User: A lone tyrosine sits among the aliphatic and acidic side chains of this site on coenzyme PQQ synthesis protein D (PqqD). What suits a minibinder to that surface?

Target: MEQHQVFRVNSPQVVCEMIDEEVVIVHLEKGYYYSLLKTGAEVWSRIERRIDSHSIIQEITQAYDGSAEEIATAIDEFLENLQREELIIADSTMESATTDNNKIVEITNKRRFEKPLLEKFTDMEDLLLLDPIHEVDVEAGWPNAKTA

Starting binder: SRFKRYEQNFPELAPYYRELLYLVRSYGYFRRAAAAGLISEKERKRQEKEYEAAFKDLHRRFEEKAEELERELNQ

Here is the predicted structure of the unmutated complex.
């Protein structure tokens, strides 16, 4: 992974919302939905703010109790997974939202780091690709999931 | 998809995408409960049909609103 890669959400084909500390994500073209909690949601919010991958790793490392190397590896793998699922897109914009503020806030009661997990649901495709105006003619009661 | 196309052109449709995300989340919890064996097969089938109806109703309302907005834009 590029050490200062900026990402963006793959809008408009990906829609998302934070609901009760859970990021719920739908890929409208694929008909898959995903869920992010805890560190995954923290990383996602930083992607939405256009914070580069290096800064994301630094901020999470400062906020959580865990090996810096383990955290960096886990976040890199998570970002690669998000990209592989086409939920985020690499954006080569050089300037990120982060700065050299040098604000170091000592966190005295850090939470233990847990690897971010992207939970994926692929068996909802027919429900998410439904043609709203046309009645379905398949036995499952849903229209087509196919496009020409 | 149709959802994607309409969102780009009609920000007034944002509430329908938010409703979709809430419905998808609810369905996800139902699927997890079913996979965990917490729902009888009869109840699972009943709830599947209710979710299918809810998704169809949402898509219908979305399309009706999108068509209304397109007509207003072209006046």

Advisor: Comparing each mutant with the working design, the best so far, offers clues. Every structure and binding outcome here is computed rather than measured.

User: What do L21F and Y22W do to the starting binder?

Advisor: This mutant is predicted to bind far more weakly. In binder helix 2, Leu21 lies across the target's strands, while Phe21 loses target Ile25 and Val26 in a shifted pose. Trp22 keeps the contact with target Ile19. The phenyl ring may fit poorly, but neither mutation is isolated.

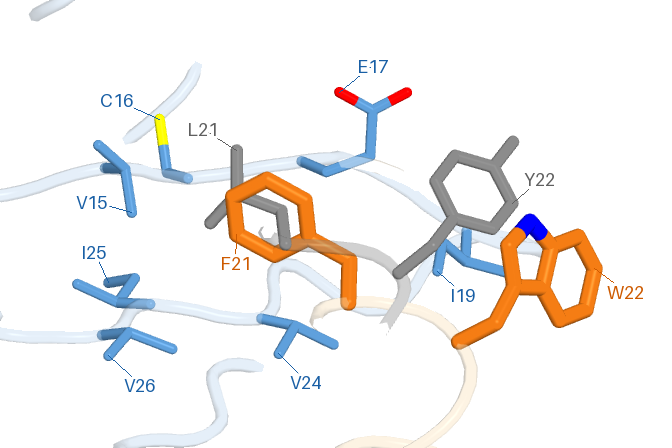
L21F and Y22W near target Val15, Ile19 and Val26, with old side chains gray, new ones orange and target residues blue. Each close-up shows one of several predicted models, with close polar atoms joined by dashes; some don't hold up in repeat predictions, and the text doesn't count them.

User: What about F3L with E52L?

Advisor: They are expected to reduce affinity sharply. Neither original residue, in helices 1 and 3, touches the target consistently, and the mutant cannot be placed reliably, so contacts offer no explanation.

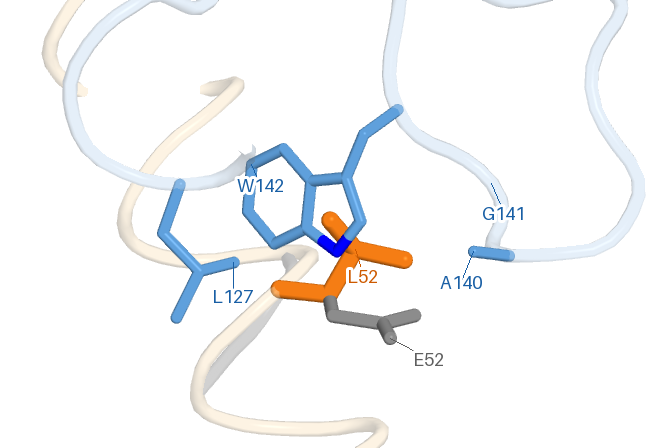
E52L, overlaid on the earlier pose, near target Leu127 and Trp142.

User: And K4V with Y22W?

Advisor: The pair is predicted to improve binding, and both enter the working design. Binder Val4 still meets target Pro12, and Trp22 target Ile19. The pose shifts, pairing binder Arg32 with target Glu22 and binder Phe55 with target Leu128. Valine may suit the nonpolar proline ring better than lysine, though the credit cannot be divided.

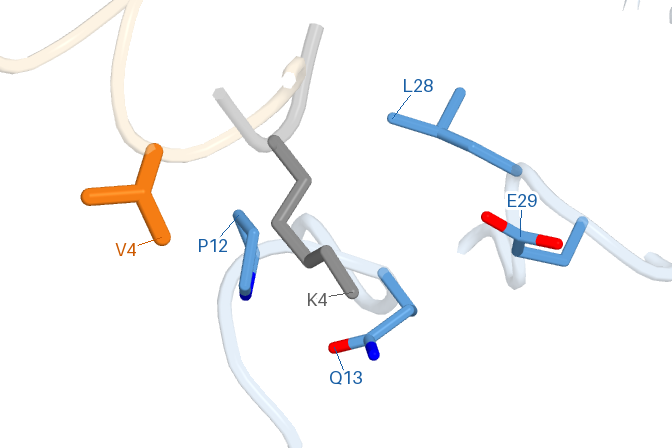
K4V beside target Pro12, Gln13, Leu28 and Glu29.

User: How do R18M and L21F fare?

Advisor: They come out behind in the prediction. Binder Met18 touches target Glu17 but cannot form arginine's salt bridge. Phe21 keeps leucine's contacts and adds that same glutamate as the pose moves. Lost charge pairing or extra bulk could be responsible.

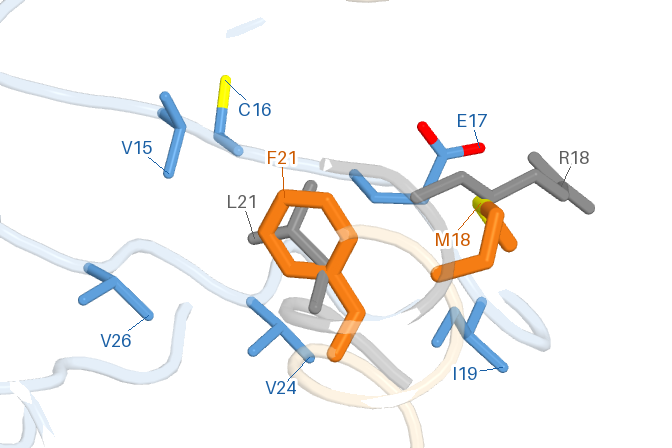
R18M and L21F near target Val15, Glu17 and Val24.

User: What happens with R2L and F3D?

Advisor: Predicted binding is about the same, so the working design stands. Binder position 2 has no lasting contact either way, while position 3 trades packing against target Leu28 for a brush with target Ser11. That packing seems dispensable in this design.

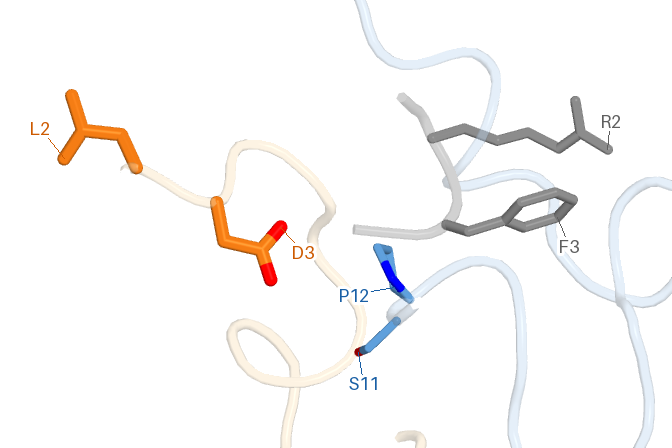
R2L and F3D near target Ser11 and Pro12, with the old binder overlaid on the new pose.

User: And E7N with Y17F?

Advisor: This mutant is predicted to bind far more tightly and becomes the working design. Binder Glu7 only grazes target Val15, whereas Asn7 hydrogen-bonds to the target's Pro12 backbone and rests against its Pro12 and Leu28. Phe17 retains target Leu28 and adds target Val15. Shedding a charge and a hydroxyl plausibly suits this nonpolar patch.

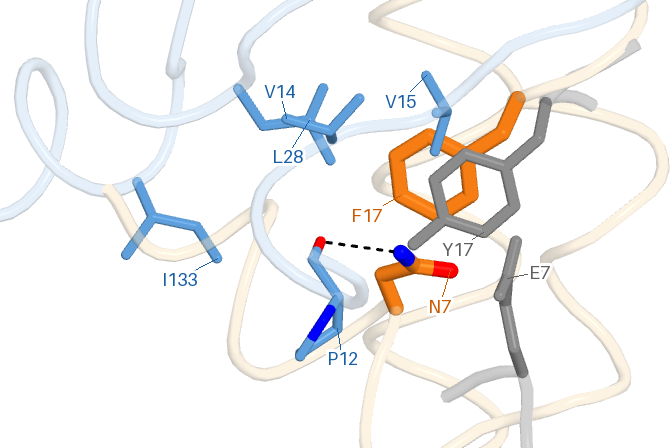
E7N and Y17F beside target Pro12, Val15 and Leu28.

User: What do V4I and L21A do?

Advisor: They are predicted to impair binding severely. Binder Ile4 keeps all of valine's partners, but Ala21 reaches only target Glu17 and Val24, abandoning most of leucine's footprint. Alanine probably leaves the strand surface underfilled.

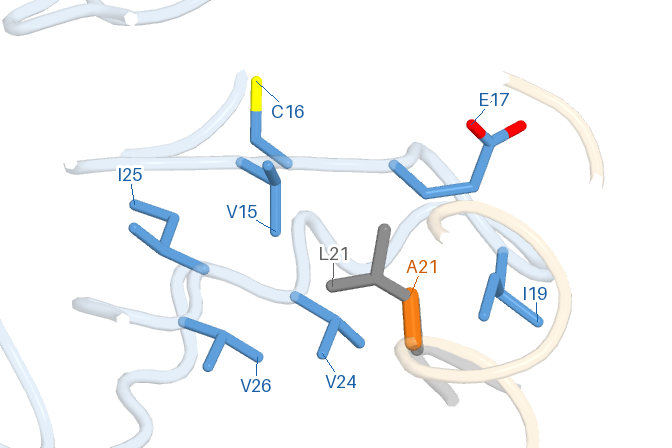
L21A facing target Val15, Cys16, Val24 and Val26.

User: How about F3V and N7I?

Advisor: The result is expected to be a weaker binder. Val3 exchanges target Leu129 for Leu130, while Ile7 loses target Leu28 and the hydrogen bond to target Pro12. Binder Phe17 also leaves target Val15, suggesting a poorer fit across this patch.

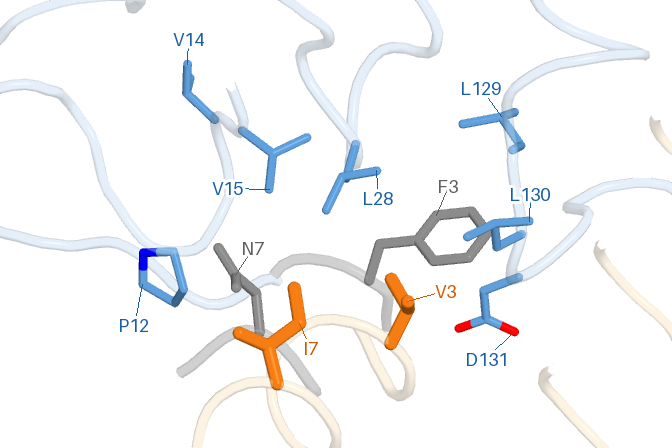
F3V and N7I near target Pro12, Leu28 and Leu130.

User: And R2H with H59Y?

Advisor: These are expected to enhance affinity, and the working design takes both. Binder His2 reaches target Asp131, where arginine has no stable partner. In helix 3, Tyr59 stays against target Leu130 and hydrogen-bonds to the target backbone at Leu127, replacing histidine's bonds at Leu130 and Asp131. Either the added contact or tyrosine's longer reach may help.

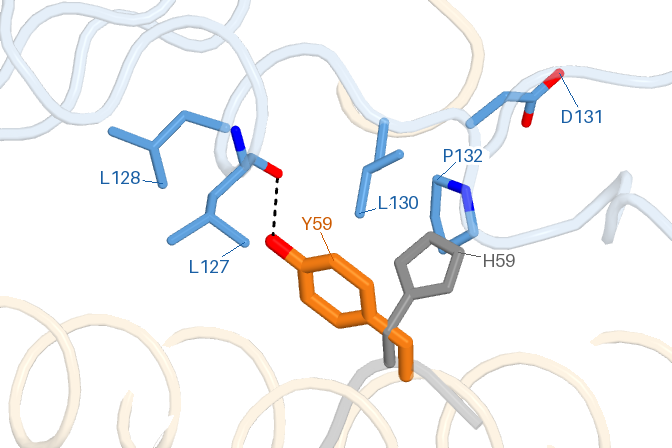
H59Y beside target Leu127, Leu130 and Asp131.

User: What comes of F3L and Y29R?

Advisor: This mutant is predicted to bind more weakly. Binder Tyr29 packs against and hydrogen-bonds to target Glu22, but Arg29 finds no regular partner despite its complementary charge. Leu3 swaps target Pro132 for Leu130, which may also matter.

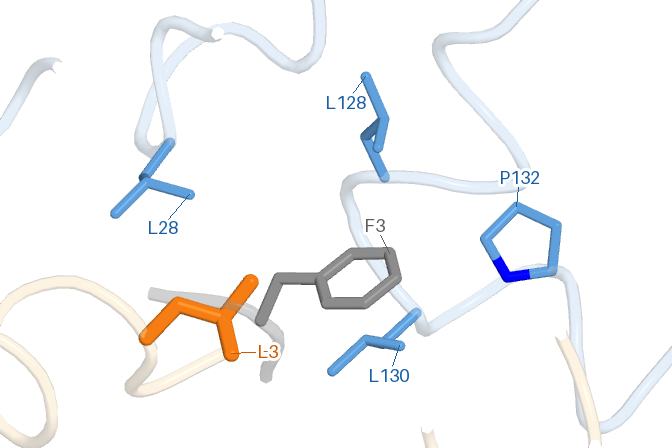
F3L near target Leu28, Leu130 and Pro132.

User: What about S1N with Y27W?

Advisor: The prediction puts them behind. At the binder's tip, Asn1 bonds to the target's Leu28 backbone, replacing a bond to target Glu29. Trp27 keeps target Met124 but loses tyrosine's contact with target Leu127, so the larger ring may sit less well against that helix.

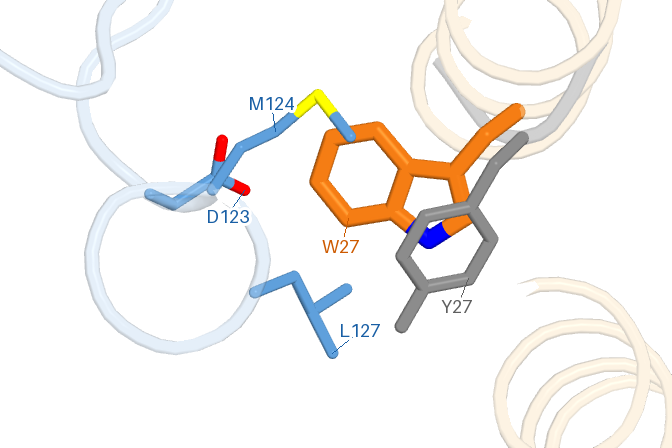
Y27W beside target Asp123, Met124 and Leu127.

User: And V4N with V24K?

Advisor: A far weaker binder is expected. Asn4 retains only target Pro12, losing the target's Gln13, Leu28 and Glu29. Binder Lys24 gains a bond to the target's Gly31 backbone but leaves target Met124. Both put polar groups where valine's nonpolar packing probably serves better.

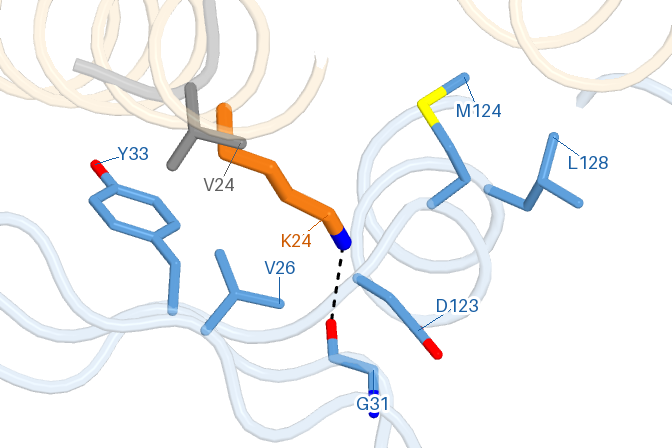
V24K among target Val26, Gly31, Tyr33 and Met124.

User: How do Y6Q and W22K compare?

Advisor: They are expected to reduce affinity greatly. Binder position 6 has no persistent contact before or after, and Lys22, like tryptophan, touches target Ile19. The contacts leave this drop unexplained.

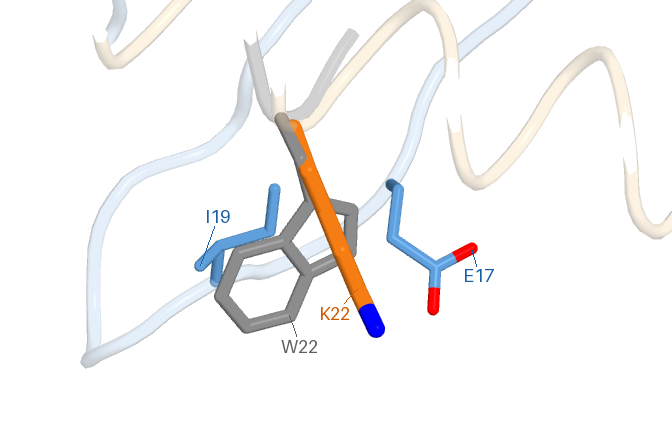
W22K near target Glu17 and Ile19.

User: What do H2T and F17M do?

Advisor: They come out about level in the prediction and are not kept. Binder Thr2 replaces packing against target Asp131 with a hydrogen bond and touches target Pro132, while Met17 loses target Leu28. Binder Asn7 also releases target Pro12, so gains and losses may cancel.

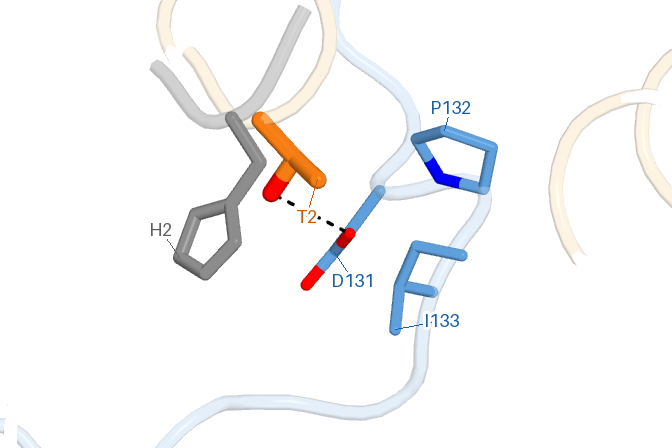
H2T near target Asp131 and Pro132, with the old binder overlaid on the new pose.

User: And Y6F with Y29H?

Advisor: The mutant is predicted to bind much more weakly. Binder Phe6, like tyrosine, lacks a regular target partner. His29 preserves the hydrogen bond to target Glu22 but not the packing. That bond alone may be insufficient, or position 6 may matter within the binder.

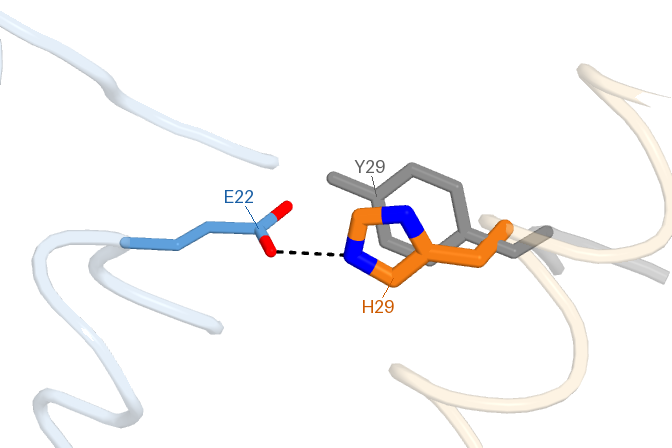
Y29H beside target Glu22.

User: What happens with H2Y and R31Y?

Advisor: Together they are predicted to impair binding. Binder Tyr2 keeps target Asp131 and adds target His134. Tyr31 still touches target Asp123 but lacks arginine's salt bridge, a plausible source of the loss.

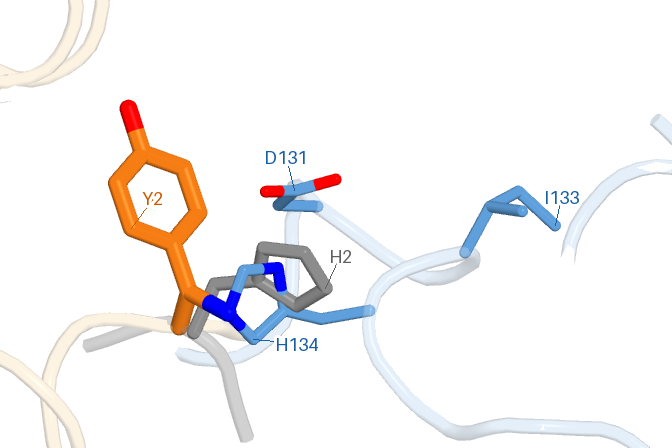
H2Y near target Asp131, Ile133 and His134.

User: How about L21I and R25K?

Advisor: Expected affinity is essentially unchanged, and the working design stays. Binder Ile21 loses target Ile25 and Val26, so those contacts appear nonessential. Lys25 keeps the salt bridge to target Glu22, though not to target Asp20. Preserving aliphatic bulk and positive charge may be enough.

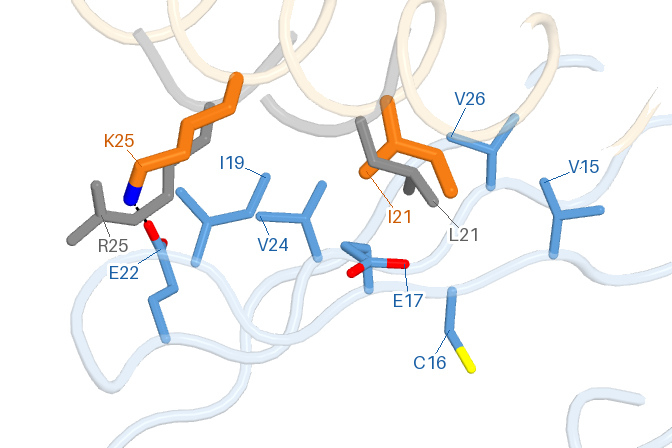
L21I and R25K facing target Val15, Ile19, Glu22 and Val24.

User: And V4R with Y29F?

Advisor: This pair falls far behind in the prediction. Binder Arg4 loses target Pro12 and Gln13 as the pose shifts. Phe29, lacking the hydroxyl, cannot hydrogen-bond to target Glu22 and only skims it. Either mutation could account for the decline.

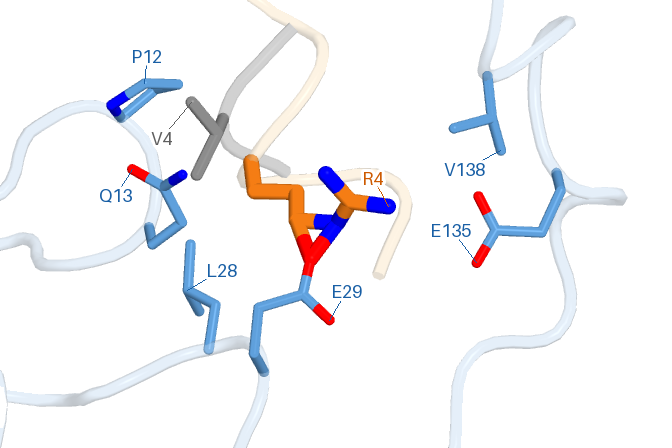
V4R near target Pro12, Gln13, Leu28 and Glu29, with the old binder overlaid on the new pose.

User: Which design ranks highest overall?

Advisor: The one carrying R2H, K4V, E7N, Y17F, Y22W and H59Y. It is predicted to bind far more tightly than the start, with a confidently modelled interface.

Its sequence: SHFVRYNQNFPELAPYFRELLWLVRSYGYFRRAAAAGLISEKERKRQEKEYEAAFKDLYRRFEEKAEELERELNQ

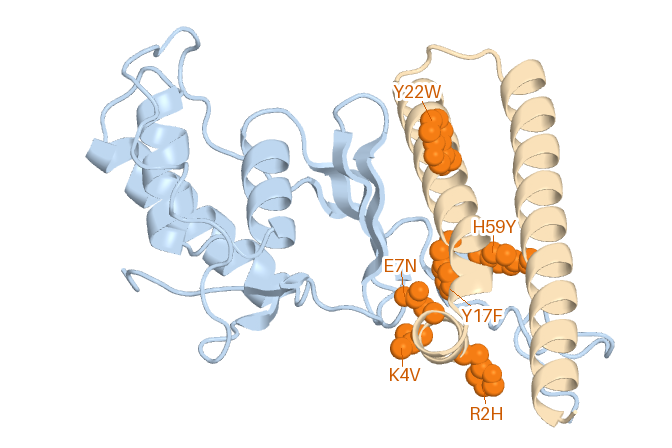
The final complex, with the target pale blue, the binder pale orange and side chains that differ from the start as orange spheres.

User: What does this target want from a binder?

Advisor: The predictions favor a nonpolar center on binder helix 2: leucine or isoleucine at 21 and valine at 24 against the target's strands, flanked by Phe17, Trp22 and Tyr27. Around it, they favor partners for the target's acids: a positive side chain at binder position 25 and Tyr29 for target Glu22, and arginines at 18 and 31 for target Glu17 and Asp123. Compact Val4 and neutral Asn7 suit the patch around target Pro12, while binder His2 and Tyr59 engage the target stretch from Leu127 to Asp131.

The predictions disfavor binders with alanine or phenylalanine at 21, asparagine or arginine at 4, lysine at 22 or 24, or arginine, histidine or phenylalanine at 29. Because the mutations come in pairs, each single-position preference remains an inference.